Researcher: This site on UPF0434 protein bsr0601 sets charged side chains beside an exposed hydrophobic patch, so a binder has two kinds of chemistry to match.

The target is: MNAPTERPETSVDPKLLEILVCPLTKGPLEFDSAKQELISRSAKLAYPIRDGIPIMLPEEARKID

The starting antibody Fv, numbered sequentially along each chain, is: VH: QVQLVQSGAEVKKPGASVKVSCKASGYTFTDDFLNWMRQAPGQGLEWMGWIDPDEGWKKYADKFQGRVTFTLDTSISTAYMELSRLRSDDTAVYYCARDEDDEGIPFAYWGQGTLVTVSS VL: DVVMTQSPLSLPVTLGQPASISCRSSQSLDLFGLTNTVHWYLQKPGQSPQLLIYKVSNRASGVPDRFSGSGSGTDFTLKISRVEAEDVGVYYCMQNLQTPYTFGQGTKLEIK

Predicted starting complex, target first:
């Protein structure tokens, strides 16, 4: 069920639905529901989730000190 | 051989504090996160938090926030868990456990456990 | 918090017979394509817990192939194809999708 009118999902390859991992370390991610972030412990980065979509770009991630 | 050796059993009164040690050997101490769990007598397992031995980054379960402190002495490859303002329902066996972070494996190796008894 | 509910809590089994343990989470563990966040541990009598299965279905080193794990979403299962005496103990599932990491209540496997 696809809601977006501008970009239909008709060309989505099922293999693109693989497990989401940290793009830098390939390590597991954990979900922070309060902050709406995916945490990479191995990279010490928090990837934002915007409008329900994970933004898996290191340059968009918050550094965890 | 990876080993986590914990300090011996403790008996404490309500209101006191306890500090449990976890000495690591057989691997590079700073390579993997350490977790602390506890198990009340006859009960299941409860996660208390983790610590990154490389940089000291910590996460405590909300239930223990404000009462638990994780510390390290990297010169002797040892982690510590201190629990303050003890009450009788803190009676449990406390475990440290090492993740295997490169493989994404939580709690891959466990210490032998430390019984802490809180009684008046 | 994610609640992990195991069943049965007590599992008496005849030697050589199969066993199955269910673990159900209070919310889906397939969030954002983050799967493989369920793990299984065995605590033998008088011992610390030990890793049995990680990432739903991967056996830890030294774990016999009579143990297998499966599941997705909210439903996860540990199976033992033929129970041996050394399998006695308490089995726990655990999720690490989000903190606090949480365990099931445990399933005590006994030989009847």
């Amino acid at each position: 069920m696809n809601a977006p009118t501008e970009r239909p999902e008709t060309s989505v390859d099922p293999k693109l639905l693989e497990i989401l991992v940290c793009p830098l370390t390939k390590g597991p991610l954990e979900f922070d529901s309060a902050k709406q972030e995916l945490i990479s412990r191995s990279a010490k980065l928090a990837y934002p989730i915007r409008d329900g979509i994970p933004i898996m770009l290191p340059e968009e991630a918050r550094k965890i000190d | 051989q990876v080993q986590l050796v914990q300090s011996g059993a403790e008996v404490k009164k309500p209101g006191a504090s306890v500090k449990v040690s976890c000495k690591a050997s057989g691997y590079t101490f700073t390579d993997d996160f350490l977790n602390w769990m506890r198990q009340a007598p006859g009960q299941g397992l409860e996660w208390m938090g983790w610590i990154d031995p490389d940089e000291g980054w910590k996460k405590y379960a909300d239930k223990f926030q404000g009462r638990v402190t994780f510390t390290l002495d990297t010169s002797i490859s040892t982690a510590y868990m201190e629990l303050s303002r003890l009450r009788s329902d803190d009676t449990a066996v406390y475990y440290c456990a090492r993740d295997e972070d490169d493989e994404g494996i939580p709690f891959a190796y466990w210490g032998q456990g430390t019984l802490v008894t809180v009684s008046s | 918090d994610v609640v992990m509910t195991q069943s049965p809590l007590s599992l008496p089994v005849t030697l050589g017979q199969p066993a199955s343990i269910s673990c159900r989470s209070s919310q889906s563990l397939d969030l954002f394509g983050l799967t493989n966040t369920v793990h299984w541990y065995l605590q033998k009598p008088g011992q610390s817990p030990q890793l049995l299965i990680y990432k739903v279905s991967n056996r830890a080193s030294g774990v016999p192939d009579r143990f297998s794990g499966s599941g997705s979403g909210t439903d996860f299962t540990l199976k033992i194809s033929r129970v041996e005496a050394e399998d006695v103990g308490v089995y726990y599932c655990m999720q690490n999708l989000q903190t606090p990491y949480t365990f099931g209540q445990g399933t005590k496997l006994e030989i009847k």

Modeller: Every structure and binding verdict here is computed, not measured. Initially, the heavy chain meets target Arg41 and Lys44, while the light chain covers target Glu30 and the patch around target Phe31.

Researcher: Would heavy p.Glu55Asp be considered an affinity-maturing change?

Modeller: Yes, it matures predicted affinity and enters the parent sequence, the best design so far. In CDR-H2, glutamate both rests against target Lys44 and forms a salt bridge with it. Aspartate, one methylene shorter, keeps only the bridge, perhaps pairing the charges with less flexibility to give up.

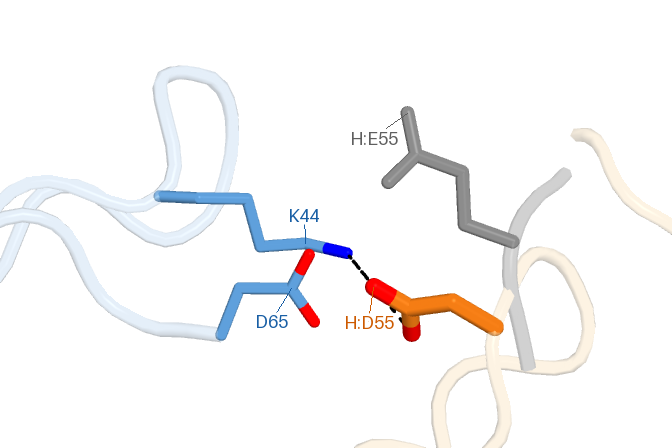
Heavy p.Glu55Asp is shown with target Lys44 and Asp65, with the old side chain gray, the new one orange and target residues blue. Each close-up shows one of several predicted models, with close polar atoms joined by dashes; some don't hold up in repeat predictions, and the text doesn't count them.

Researcher: Would heavy p.Phe33Thr lose grip on the target?

Modeller: Yes, its modelled grip loosens greatly. The CDR-H1 phenylalanine lies against target Arg41, whereas with threonine the antibody cannot be placed reliably. A small polar group probably cannot replace the ring's broad face.

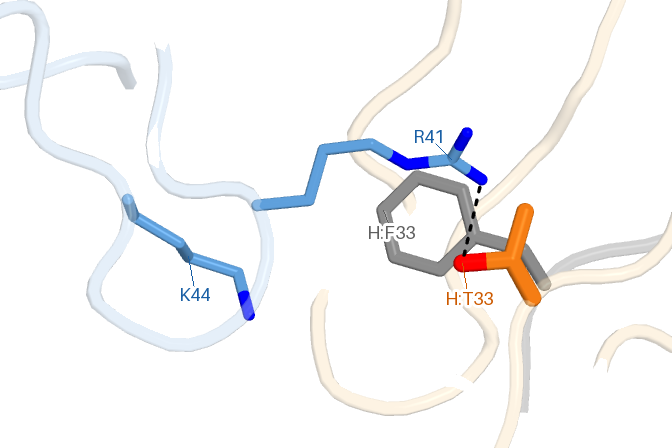
Heavy p.Phe33Thr is shown with target Arg41 and Lys44.

Researcher: Should light p.Tyr101Leu be considered a gain-of-binding variant?

Modeller: No, predicted binding falls sharply. This CDR-L3 tyrosine presses against target Glu30 and hydrogen-bonds to both it and target Arg41. Leucine's side chain cannot make those bonds, which may be why no dependable binding arrangement emerges.

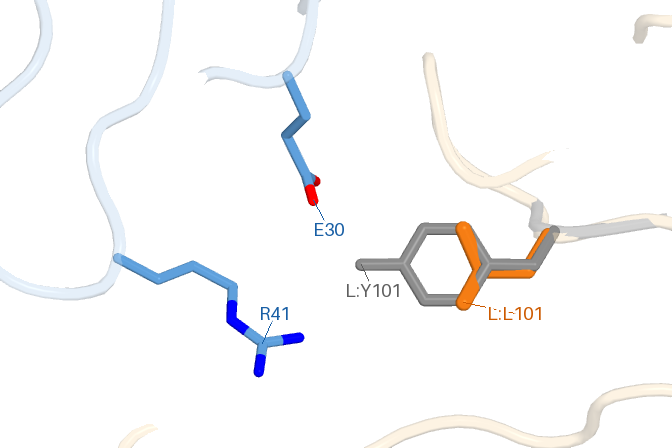
Light p.Tyr101Leu is overlaid on the parent's pose, with target Glu30 and Arg41.

Researcher: Rate light p.Leu31Phe + light p.Leu97Val: helps, hurts, or neutral?

Modeller: About neutral in the prediction, so neither is kept. At light 31, in CDR-L1, phenylalanine touches target Phe31 as leucine does. In CDR-L3, valine retains the backbone hydrogen bond to that target residue but loses the packing. Their separate effects are unknown.

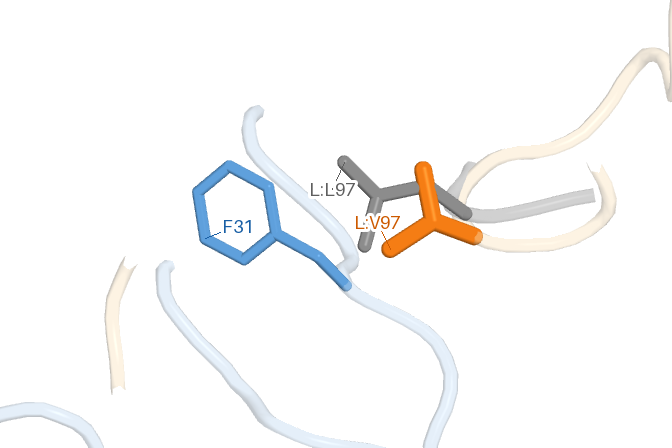
Light p.Leu97Val is shown with target Phe31.

Researcher: Does heavy p.Phe33Trp mature affinity?

Modeller: No, it erodes computed affinity. The larger ring still meets target Arg41, and light Phe32 gains contact with target Gly52, but heavy Asp101 loses its salt bridge to the arginine. The extra bulk may disturb the groups around that charge.

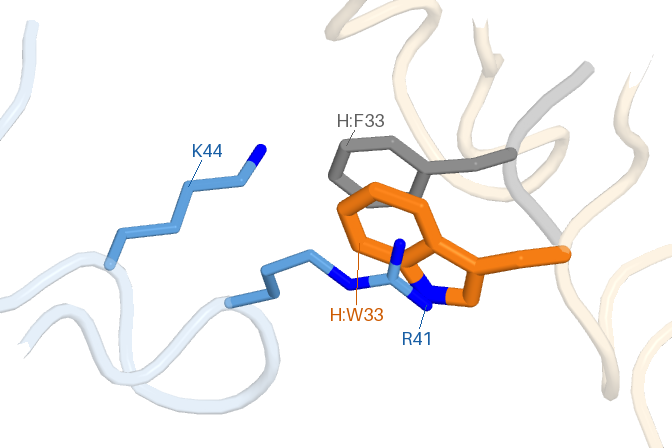
Heavy p.Phe33Trp is shown with target Arg41 and Lys44.

Researcher: Would heavy p.Glu103Lys + light p.Leu31Pro loosen the grip?

Modeller: No, the grip is expected to tighten, and both join the parent sequence. Heavy 103, in CDR-H3, reverses charge without lasting target contact either way. Proline only grazes target Phe31, where leucine packs against it. Contacts do not explain the gain, and this pair alone cannot say which change is responsible.

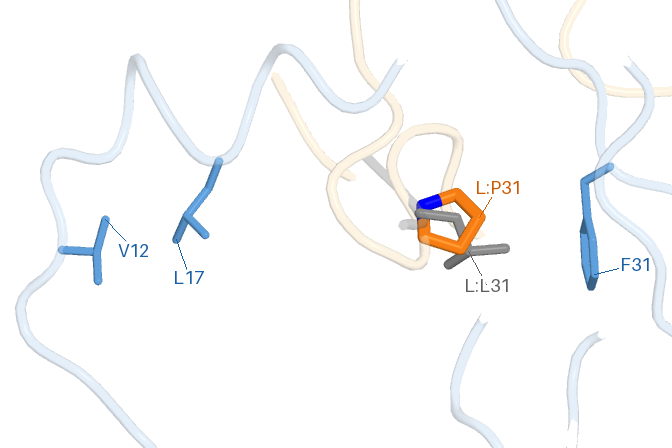
Light p.Leu31Pro is shown with target Val12, Leu17 and Phe31.

Researcher: Is heavy p.Phe33Tyr a gain-of-binding variant?

Modeller: No, it is predicted to lose binding. The ring stays against target Arg41 and adds a hydrogen bond to its backbone, but light Tyr101 loses its own bond to that arginine. The exchange appears unfavorable.

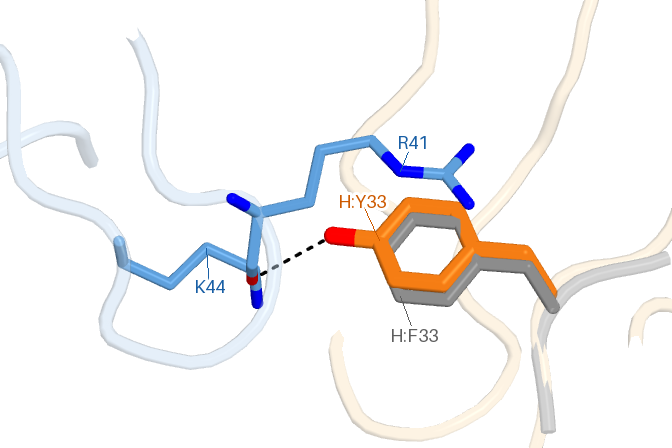
Heavy p.Phe33Tyr is shown with target Arg41 and Lys44.

Researcher: Does light p.Pro31Thr + light p.Phe32His help, hurt, or make no difference?

Modeller: It hurts modelled binding. Threonine, like proline, only brushes target Phe31. Histidine keeps phenylalanine's contacts with target Phe31 and Ile49 but loses Pro54, while light Leu34 trades target Leu20 for Glu30 and Phe31. A more polar ring may suit this patch poorly, though neither change is isolated.

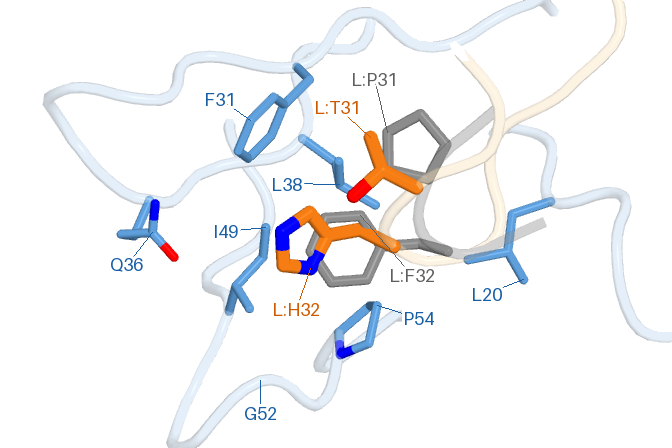
Light p.Pro31Thr + light p.Phe32His is shown with target residues including Leu20, Phe31, Ile49 and Pro54.

Researcher: Would light p.Asn96Tyr count as affinity-maturing?

Modeller: No, predicted affinity erodes badly. The CDR-L3 asparagine hardly reaches target Glu30. Tyrosine hydrogen-bonds to target Arg41, but light Tyr101 loses its bond there, suggesting that the newcomer displaces an established partner.

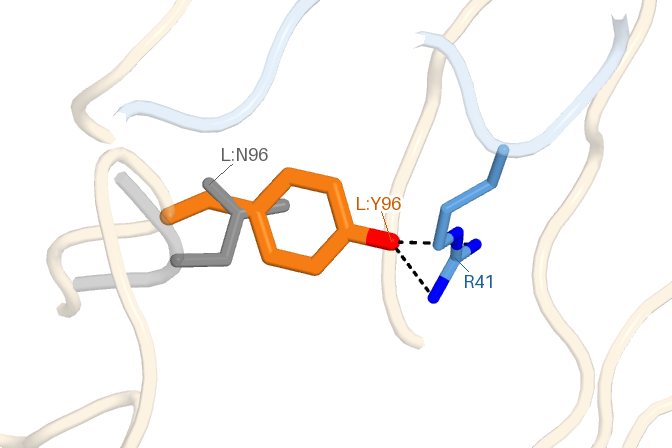
Light p.Asn96Tyr is shown with target Arg41.

Researcher: Would the light p.Pro31Met variant lose grip?

Modeller: Yes, its computed grip loosens. Methionine makes fuller contact with target Phe31, and light Phe32 gains target Leu38, so lost packing is not the explanation. Proline's restraint on the loop backbone may matter more.

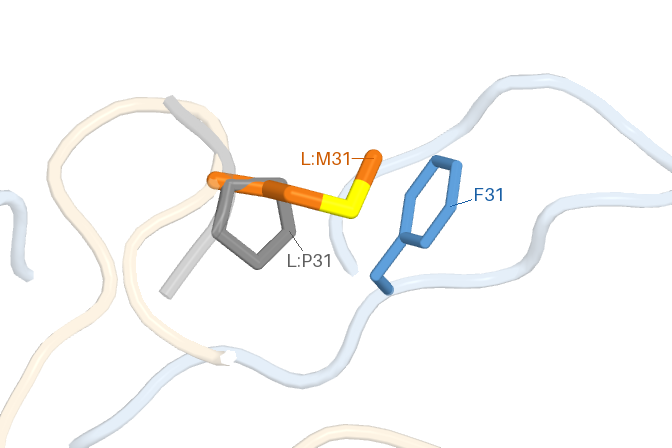
Light p.Pro31Met is shown with target Phe31.

Researcher: Does light p.Phe32Leu gain binding?

Modeller: No, it loses binding in the prediction. Leucine preserves this CDR-L1 position's contacts with target Phe31 and Ile49 but misses Pro54. Although hydrophobic, it seems unable to span the patch as the ring does.

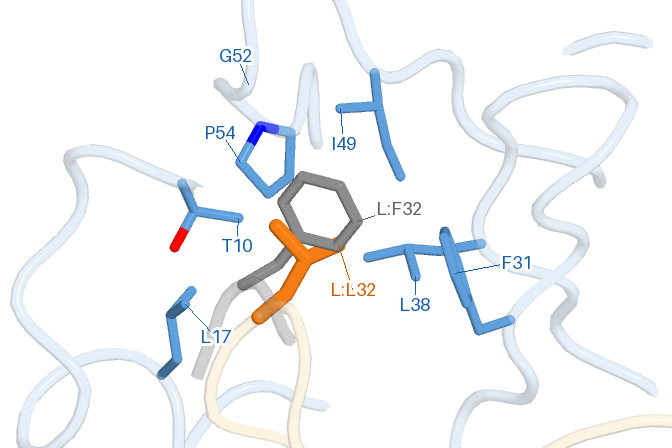
Light p.Phe32Leu is shown with target residues including Phe31, Ile49 and Pro54.

Researcher: How does light p.Phe32Gly rate: helpful, harmful, or neutral?

Modeller: Very harmful to predicted binding. Packing on target Phe31, Ile49 and Pro54 gives way to a glancing contact with target Leu17. The antibody shifts, and light Leu34 leaves target Leu20 and Leu29, so the ring probably anchors the surrounding loop too.

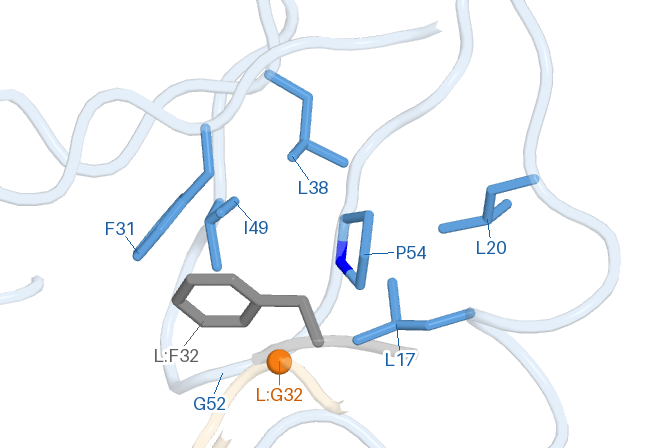
Light p.Phe32Gly is shown with target residues including Leu17, Leu20, Phe31, Ile49 and Pro54.

Researcher: Is light p.Phe32Gln an affinity-maturing change?

Modeller: No, modelled affinity drops steeply. Glutamine retains target Ile49 and Pro54 and adds Gly52, but loses target Phe31, which light Pro31 now packs against. A polar amide is probably a costly substitute for a ring on this nonpolar surface.

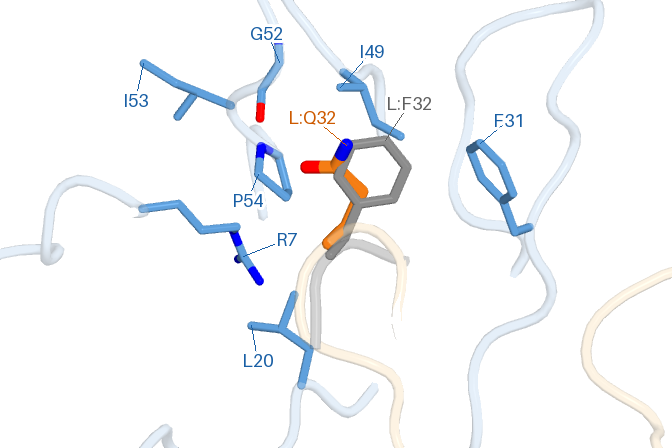
Light p.Phe32Gln is shown with target residues including Phe31, Ile49, Gly52 and Pro54.

Researcher: With heavy Lys103 and light Pro31 now in the parent sequence, would heavy p.Phe33Trp lose grip?

Modeller: Yes, its predicted grip loosens greatly. Either ring lies against target Arg41, and no contact is lost elsewhere, so the contacts leave this large drop unexplained.

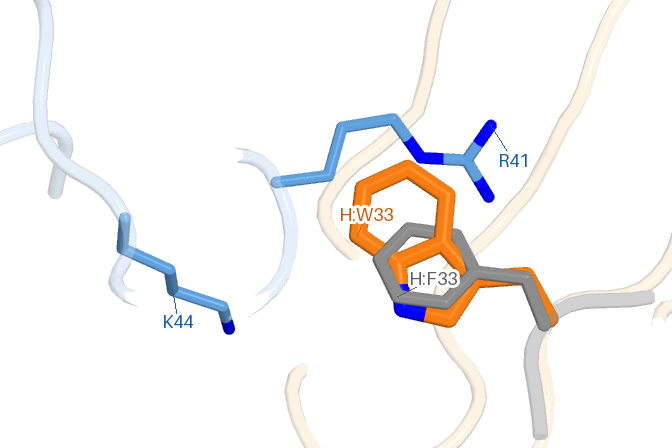
Heavy p.Phe33Trp is shown with target Arg41 and Lys44.

Researcher: Should light p.Asn36Gly be considered a gain-of-binding variant?

Modeller: Yes, it gains computed binding and joins the parent sequence. Neither residue at this CDR-L1 position holds a steady target contact, so the effect is presumably indirect. Glycine permits unusual backbone angles and might let the loop settle with less strain.

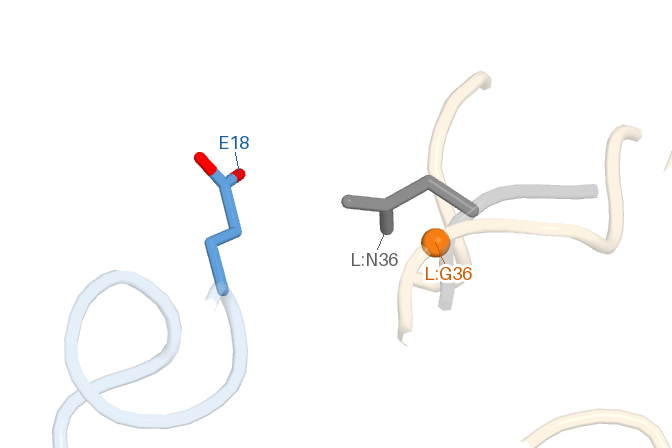
Light p.Asn36Gly is shown with target Glu18.

Researcher: Rate light p.Pro31Leu: helps, hurts, or neutral?

Modeller: It hurts predicted binding, so proline stays. Restoring leucine turns a faint touch on target Phe31 into packing, and light Phe32 regains target Leu38, yet more contact again fails to pay. Because heavy Lys103 remains, this reversal shows that proline itself contributes in this background, possibly by shaping the loop.

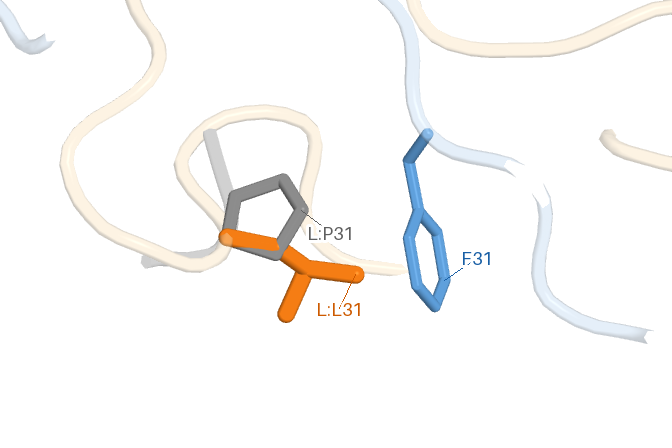
Light p.Pro31Leu is shown with target Phe31.

Researcher: Which design is best overall?

Modeller: The one carrying heavy p.Glu55Asp + heavy p.Glu103Lys + light p.Leu31Pro + light p.Asn36Gly. Its predicted binding is far better than the start's, with moderate confidence in the modelled interface.

Its sequence is: VH: QVQLVQSGAEVKKPGASVKVSCKASGYTFTDDFLNWMRQAPGQGLEWMGWIDPDDGWKKYADKFQGRVTFTLDTSISTAYMELSRLRSDDTAVYYCARDEDDKGIPFAYWGQGTLVTVSS VL: DVVMTQSPLSLPVTLGQPASISCRSSQSLDPFGLTGTVHWYLQKPGQSPQLLIYKVSNRASGVPDRFSGSGSGTDFTLKISRVEAEDVGVYYCMQNLQTPYTFGQGTKLEIK

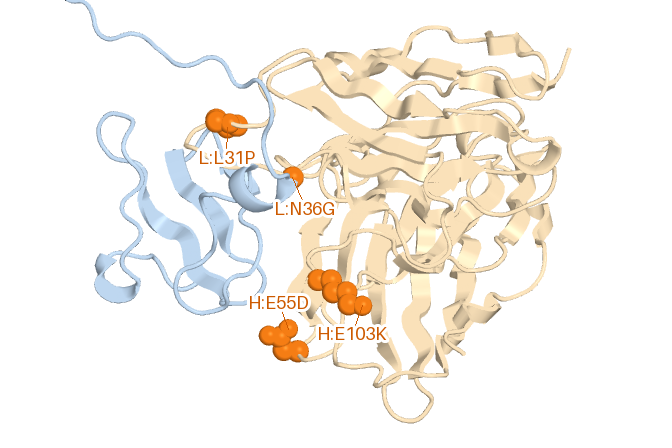
The whole final complex shows the target in pale blue, the binder in pale orange and side chains that differ from the start as orange spheres.

Researcher: What does this target want from a binder?

Modeller: The predictions favor surrounding target Arg41 with the rings of heavy Phe33 and Trp50, the acids of heavy Asp99 and Asp101, and the hydroxyl of light Tyr101, a residue that also bonds to target Glu30. Target Lys44 pairs with short acids, heavy Asp52 and Asp55, and heavy Trp57 lies against both basic residues.

On the hydrophobic patch, they favor a nonpolar aromatic ring at light 32, supported by light Leu34 and by backbone hydrogen bonds from light Gly33 and Leu97 to target Leu20 and Phe31, respectively. Proline at light 31 and glycine at light 36 are preferred despite little or no contact, while the separate value of heavy Lys103 is unknown.

They disfavor shrinking or enlarging heavy Phe33, replacing light Tyr101 with leucine, making light 32 smaller or polar, adding hydrogen bonds to target Arg41 at an existing partner's expense, and trading light Pro31 for extra packing.